Target, an NTF2 fold immunity protein from Pasteurella: MENNETETVALITNKLIAFINEMNKWELKNRAISDELSSKEDLTDDDIEKSREVRRNGLEAIYSKYCTERILKLKSGRMVSLMCSTPPEYAIDTQPIEKIERINKNKYHIYTNQLDGFKHNFRYTIVFKKGEWRFDKKEWFGEEKWESMSL

Starting minibinder, 94 residues: MSLLEKILEFMRERAKERVAKASPKLKERFAKVLKEMLALLKGELPDEKIDEVFDSLGIYFGLSPSEFNYAKNKGLEEFIKLLEEIIEYVEKSI

Predicted structure:
């Protein structure tokens, strides 16, 4: 029981680290593409559409690997806007894990503190379904409560 | 400084950076995007344009959805006023 929970904590910790690293790569690439577009004198609709395809496909690949199907199918948030931060929201050296909270055998909360940027406090929800752990929710702490945000 | 003030100040600083190196044509395009953002915040933009405006926000400002939605939800009037200020600044620089 305790050993199995310890192994689960290690597994979901490694999942979050991997997710953060993949999102970091996506954010950096996405920002570089966006900077190129914003400085292009003769920007065309084709340029914009090609950009969206590349950026969306990259994000879809990460969400498909690490997130629940519910997140992948959302018609809102980052899947629609393709927004990323400067400095990156996802950087492993600036988003340490603060604590991990077991909700039940199939659900954990992982709390992180962002050390740069806007210094948000994040809470990830990771769930076990069909033999694997997948991220299902991300929240940040506003003034009084946890508020939903995009992964 | 409050989180709202930090977000709005970040946008102001980013706008100054955009203007500092931009040609008149790029400044005109930036002003157009800012006006579309303003129309979005005022509820004047058709639903089918919302995704395009969000993409344009990301291209120019580098905010995450969290910061943008926070400013929209917690300080809409301040956010609108900032956009009006930035638009005036950009247009005067052309």
């Amino acid at each position: 029981m305790e050993n199995n929970e310890t192994e689960t904590v290690a597994l979901i910790t490694n999942k979050l680290i991997a997710f953060i690293n993949e999102m970091n790569k996506w954010e950096l690439k996405n920002r570089a593409i966006s900077d190129e577009l914003s400085s292009k004198e003769d920007l065309t609709d084709d340029d914009i559409e090609k950009s969206r395809e590349v950026r969306r496909n990259g994000l879809e690949a990460i969400y498909s690997k690490y997130c629940t199907e519910r997140i992948l199918k959302l018609k809102s948030g980052r899947m629609v806007s393709l927004m990323c931060s400067t400095p990156p929201e996802y950087a492993i050296d600036t988003q340490p894990i603060e604590k991990i909270e077991r909700i039940n055998k199939n659900k954990y909360h992982i709390y992180t503190n962002q050390l740069d940027g806007f210094k948000h406090n994040f809470r990830y929800t990771i769930v076990f379904k069909k033999g694997e752990w997948r991220f299902d929710k991300k929240e940040w702490f506003g003034e009084e409560k946890w508020e939903s945000m995009s992964l | 400084m409050s989180l709202l003030e930090k977000i709005l100040e970040f946008m102001r600083e980013r706008a100054k950076e955009r203007v500092a190196k931009a040609s008149p044509k790029l400044k005109e395009r930036f002003a157009k995007v800012l006006k579309e953002m303003l129309a979005l915040l005022k509820g004047e933009l058709p639903d089918e344009k919302i995704d395009e405006v969000f993409d344009s926000l990301g291209i120019y400002f580098g905010l995450s959805p969290s910061e943008f939605n926070y400013a929209k939800n917690k300080g809409l009037e301040e956010f609108i006023k900032l956009l009006e200020e930035i638009i005036e600044y950009v247009e005067k620089s052309i």

The target site includes a helix and loop from Arg31 to Leu43, positively charged Arg52 and Arg55, a stretch around Met83, and an aromatic patch of Phe118, His120 and Trp140. None of these binders has been made or tested; all structures and binding effects are predictions.

Each trial alters the current lead, initially the starting design. Residues belong to the binder unless assigned to the target.

## Trial 1

Q: Would you expect p.Arg29Phe, p.Asp55Ile and p.Tyr70Gln to destabilise the complex?

A: Yes, a large destabilisation is predicted. Ile55 still touches target Arg52 but cannot keep aspartate's salt bridges to target Arg52 and Arg55, a plausible cost. Phe29 leaves target Lys40 and Leu43, Gln70 hydrogen-bonds to target Glu147 instead of Glu143, and the binder shifts.

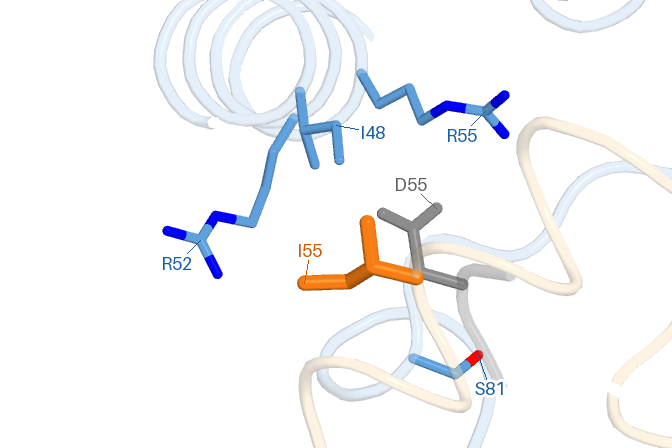
The p.Asp55Ile change, old side chain gray and new orange, with target Arg52 and Arg55 in blue. These views use one predicted model apiece and draw its polar contacts as dashes; some don't hold up in repeat predictions, and the text doesn't count them.

## Trial 2

Q: Suppose p.Phe10Tyr, p.Arg29Ile and p.Ser66Tyr were present. Would this be a poorer binder?

A: Yes, a far poorer one is predicted. In the current lead, these positions meet target Phe118, Leu43 and Met149, respectively. Tyrosine may be too bulky at 66, but the variant cannot be placed reliably, leaving the cause open.

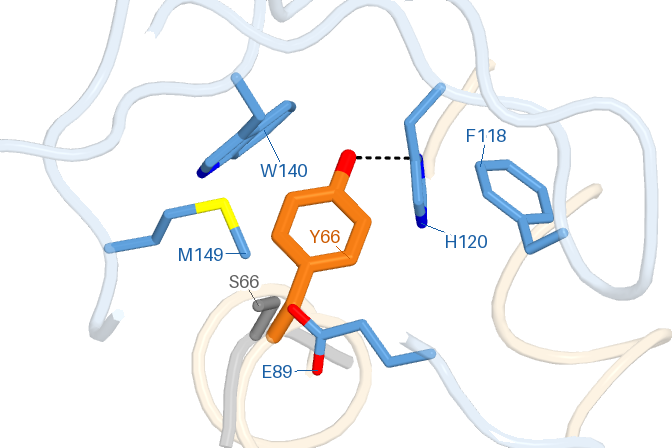
The p.Ser66Tyr change with target Trp140 and Met149.

## Trial 3

Q: What are p.Asp55Gly and p.Ile59Lys likely to do to binding?

A: They are expected to diminish it greatly. Gly55 loses both salt bridges and may loosen helix 3. Lys59 replaces packing against target Ser34 and Ser38 with a hydrogen bond to the former, and its charge may suit this arginine-rich region poorly.

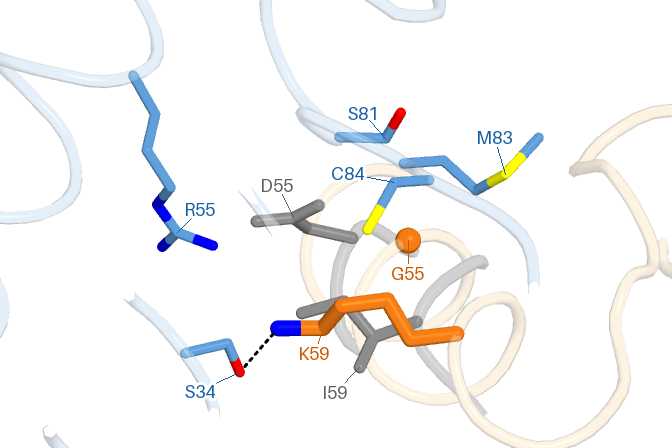
The p.Ile59Lys and p.Asp55Gly changes with target Ser34 and Arg55, the old binder overlaid on the new pose.

## Trial 4

Q: I'm worried p.Glu52Lys and p.Ile59Phe might wreck binding. Should I be?

A: No, predicted binding improves greatly, and this becomes the current lead. On helix 3, Glu52 has no steady partner, whereas Lys52 forms a salt bridge with target Glu49. Phe59 lies against target Ser34 and Ser38, like isoleucine, and also Asp35. Charge pairing, broader packing or both may outweigh the polar bonds lost at positions 18 and 59.

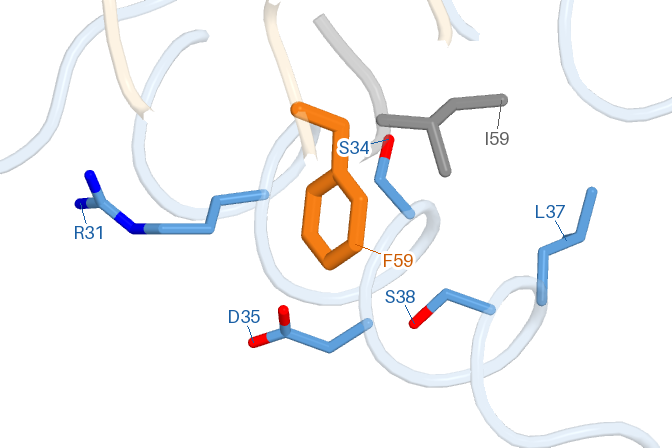
The p.Ile59Phe change with target Ser34, Asp35 and Ser38.

## Trial 5

Q: What happens to binding with p.Arg18Phe, p.Phe54Thr and p.Gly62Pro?

A: It is predicted to rise, so all three join the current lead. Pro62 keeps glycine's backbone hydrogen bond to target Thr86 and adds packing against target Ser85 and Thr86, perhaps also stiffening its own loop. Position 54 trades target Met83 for Ser81, while 18 only grazes the target either way. No change is isolated.

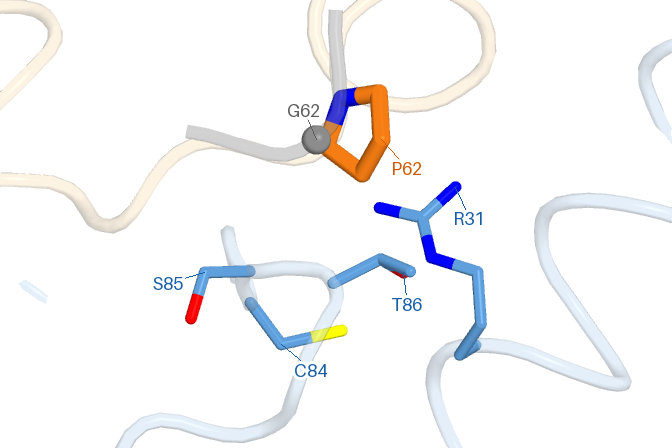
The p.Gly62Pro change with target Ser85 and Thr86.

## Trial 6

Q: Would you expect p.Arg14His, p.Tyr60Asn and p.Phe68Leu to destabilise the complex?

A: Yes, severely, by prediction. In the current lead, Tyr60 rests against target Ser38 and Phe68 against target Met83, while Arg14 makes little contact. Losing two aromatic rings may matter, but no dependable complex emerges to show it.

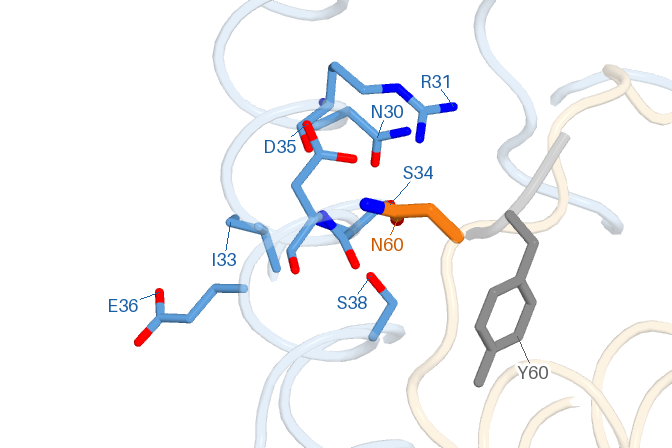
The p.Tyr60Asn change overlaid on the earlier pose, with target Ser34 and Ser38.

## Trial 7

Q: Suppose p.Ser64Leu and p.Ser66Thr were present. Would binding be poorer?

A: Yes, modelled binding is much poorer. Leu64 puts a hydrophobic side chain against charged target Glu89, which serine only brushes. Thr66 keeps target Met149 but loses Trp140 and the hydrogen bond to target Ser150's backbone. Small polar residues may fit best here.

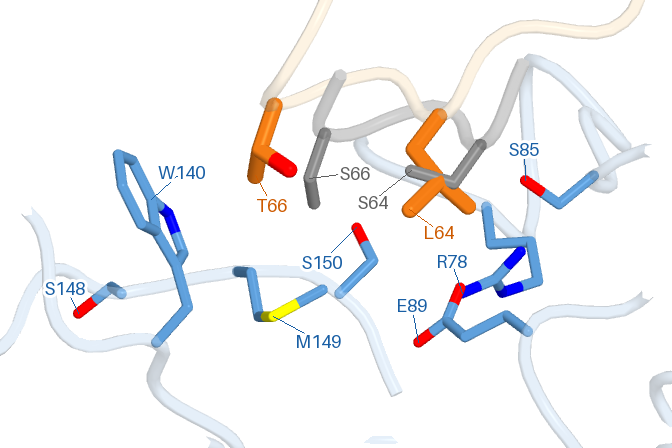
The p.Ser66Thr and p.Ser64Leu changes with target Glu89, Trp140 and Ser150.

## Trial 8

Q: What are p.Lys25Arg and p.Arg29Glu likely to do to binding?

A: Little effect is predicted, and the current lead stays. Arg25 preserves lysine's contacts with target Glu41. Glu29 loses the hold on target Leu43 and the backbone of target Leu37 and Lys40, suggesting that these helix 2 contacts are dispensable.

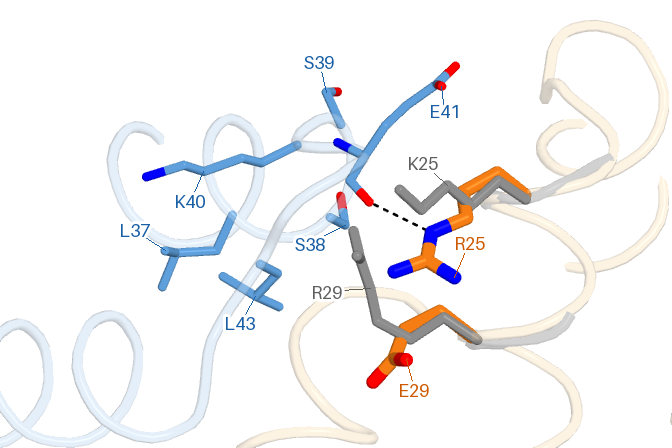
The p.Arg29Glu and p.Lys25Arg changes with target Lys40, Glu41 and Leu43.

## Trial 9

Q: Should I worry that p.Phe59Ile, p.Pro65Gly and p.Glu67His might harm binding?

A: Yes, binding is predicted to worsen. Gly65 gives up proline's packing against target Gly77, Arg78 and Met83, and Ile59 trades target Ser34 for Ser38. His67 keeps glutamate's partners in the aromatic patch, so the other two changes seem likelier causes.

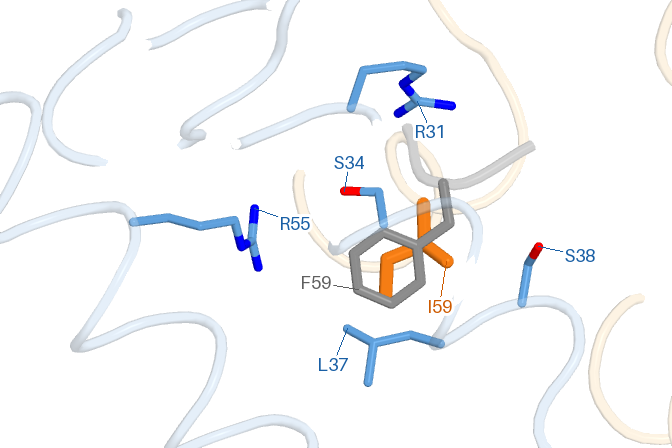
The p.Phe59Ile change with target Ser34, Leu37 and Ser38.

## Trial 10

Q: What happens to binding with p.Ile7Thr and p.Phe68Ile?

A: It is computed to fall sharply. Ile7 meets target Phe118 and Phe68 meets target Met83 in the current lead. Smaller replacements could weaken these hydrophobic contacts or the binder's fold, though the variant's placement is too uncertain to tell.

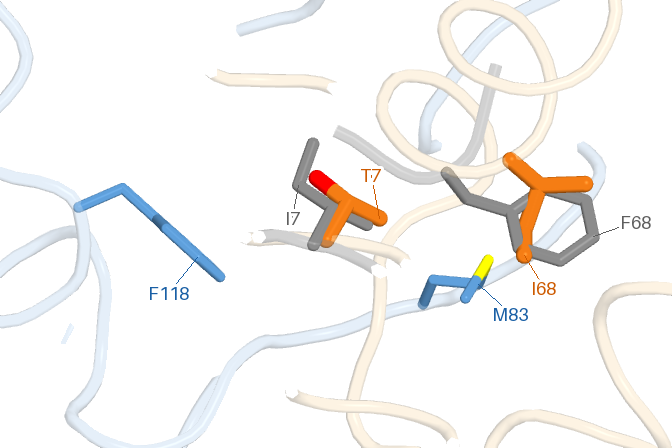
The p.Ile7Thr and p.Phe68Ile changes overlaid on the earlier pose, with target Met83 and Phe118.

## Trial 11

Q: Would you expect p.Asp51Asn and p.Tyr60Asn to destabilise the complex?

A: Yes, predicted stability drops steeply. The original helix 3 residues touch target Val80 and Ser38, respectively; the new contacts cannot be established. Asn60 also appears in trial 6, making it a suspect, though it is not tested alone.

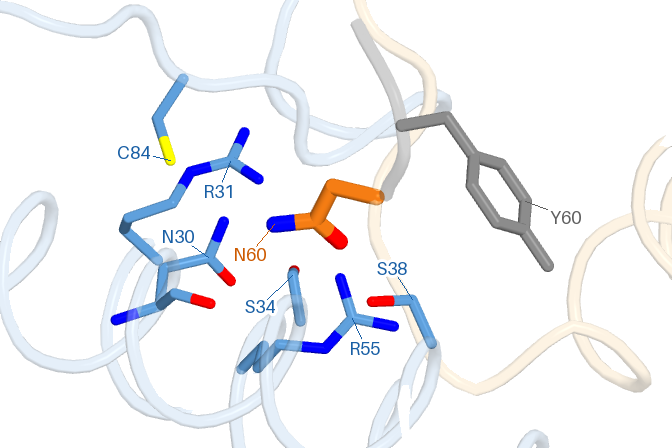
The p.Tyr60Asn change overlaid on the earlier pose, with target Arg31 and Ser38.

## Trial 12

Q: Suppose p.Lys52His and p.Leu63Arg were present. Would this be a poorer binder?

A: Yes, a much poorer one is expected. His52 loses the salt bridge to target Glu49. Arg63 adds hydrogen bonds to the backbone of target Cys84 and Thr86, but sets a charged residue against target Phe118, where nonpolar leucine probably fits better.

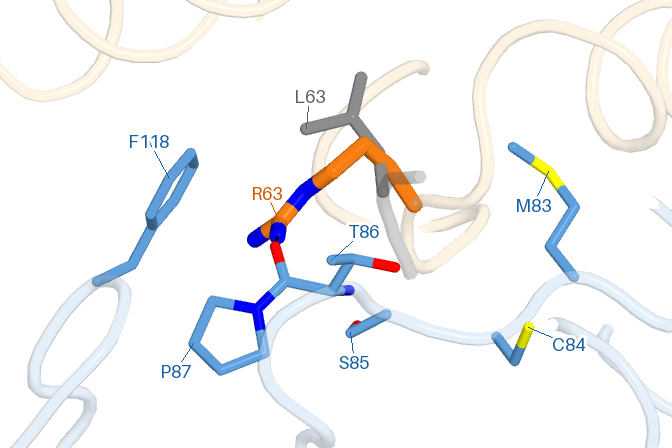
The p.Leu63Arg change with target Cys84, Thr86 and Phe118.

## Trial 13

Q: What are p.Phe59Trp and p.Pro62Leu likely to do to binding?

A: Predicted binding stays about level, and neither is kept. Trp59 reaches further, to target Ser38, Leu43 and Ile48, but positions 58 and 59 lose their backbone hydrogen bonds to target Arg31. Leu62 retains the backbone bond to target Thr86 and touches Arg31 instead of Ser85. Gains and losses may cancel.

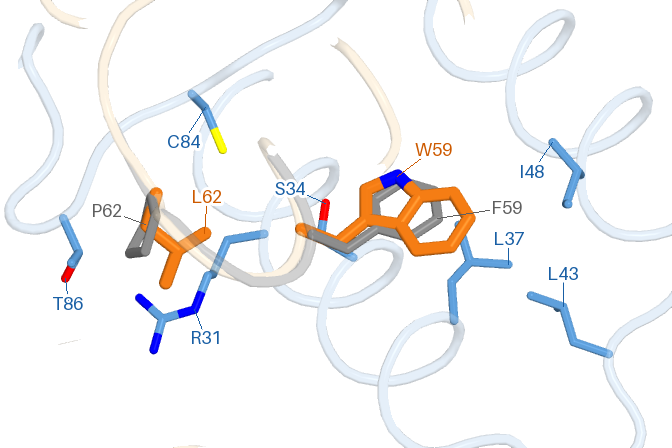
The p.Phe59Trp and p.Pro62Leu changes with target Leu37, Ile48 and Thr86.

## Trial 14

Q: I'm worried p.Arg29Asp, p.Ser66Trp and p.Glu67Trp might wreck binding. Should I be?

A: Yes, binding is predicted to worsen greatly. Ser66 and Glu67 already sit against target Trp140, hydrogen-bonding to target Ser150 and His120, respectively. Two tryptophans may overcrowd this patch, although there is no trustworthy structure to check.

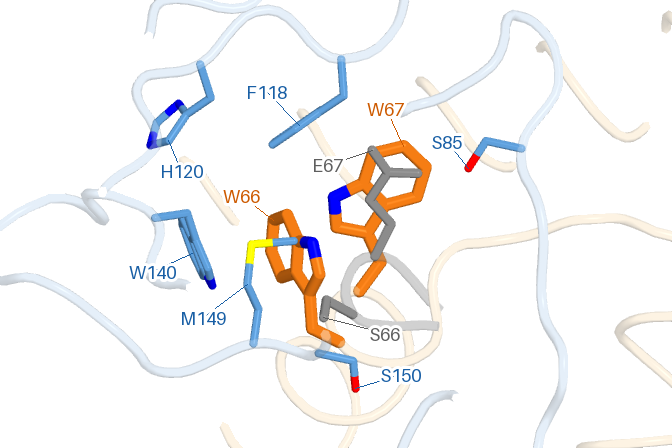
The p.Ser66Trp and p.Glu67Trp changes with target His120, Trp140 and Ser150.

## Trial 15

Q: What happens to binding with p.Leu26Val, p.Thr54Ile and p.Pro65Gly?

A: It is expected to go down. Shorter Val26 loses target Ser39, Ile54 switches from target Ser81 to Met83, and Gly65 only skims target Met83. As in trial 9, losing proline's packing and rigidity may contribute.

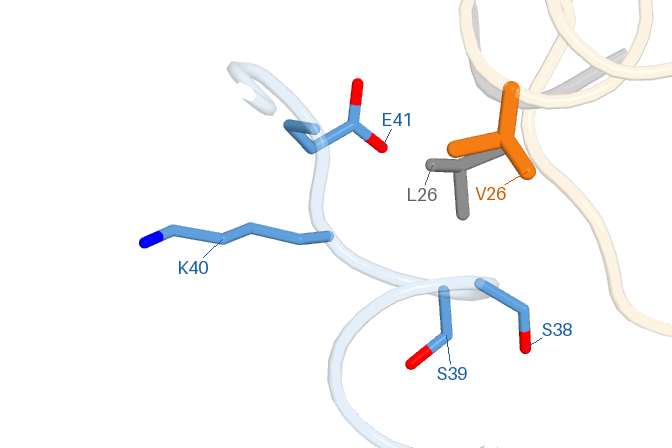
The p.Leu26Val change with target Ser39 and Glu41.

## Trial 16

Q: Would you expect p.Tyr60Lys, p.Ser64Asn and p.Glu67Asp to destabilise the complex?

A: Yes, a large loss of stability is predicted. Lys60 removes the ring lying against target Ser38, Asn64 adds bulk near target Glu89, and Asp67 may be too short for glutamate's hydrogen bond to target His120. With no reliable arrangement for the variant, these explanations remain tentative.

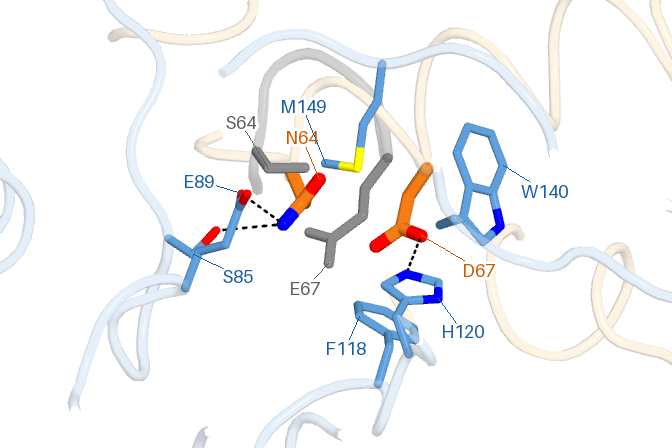
The p.Glu67Asp and p.Ser64Asn changes with target Glu89 and His120.

## What this target wants

The best design comes from trial 5 and is predicted to bind far better than the start. It carries p.Arg18Phe, p.Glu52Lys, p.Phe54Thr, p.Ile59Phe and p.Gly62Pro.

Final sequence: MSLLEKILEFMRERAKEFVAKASPKLKERFAKVLKEMLALLKGELPDEKIDKVTDSLGFYFPLSPSEFNYAKNKGLEEFIKLLEEIIEYVEKSI

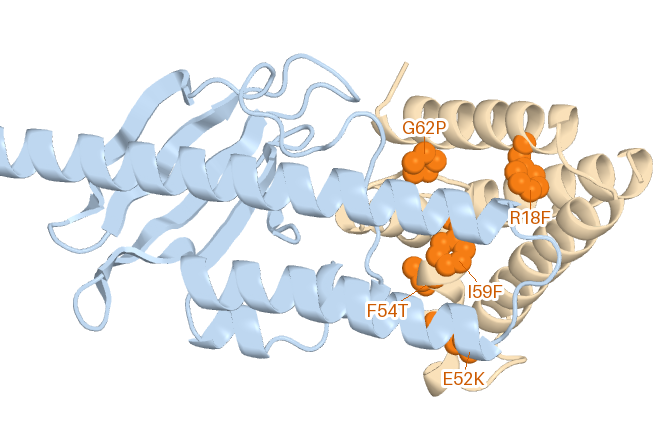
The final complex, target pale blue and binder pale orange, with changed side chains as orange spheres.

The predictions favor hydrophobic Leu3, Ile7, Phe10 and Leu63 around target Phe118, with Pro65 and Phe68 against target Met83. On helix 3, they favor complementary charges, Lys52 for target Glu49 and Asp55 for target Arg52 and Arg55, plus aromatic rings at 59 and 60. Pro62 suits target Ser85 and Thr86, while small serines at 64 and 66 accompany Glu67's hydrogen bond to target His120.

Positions 25 and 29 appear to allow some variation, and Trp59 with Leu62 seems tolerated. Since every trial combines changes, these preferences are inferences. The predictions argue against removing the charge at 55, replacing Tyr60, adding bulk at 64 or 66, placing glycine at 65, or putting positive charge at 59 or 63.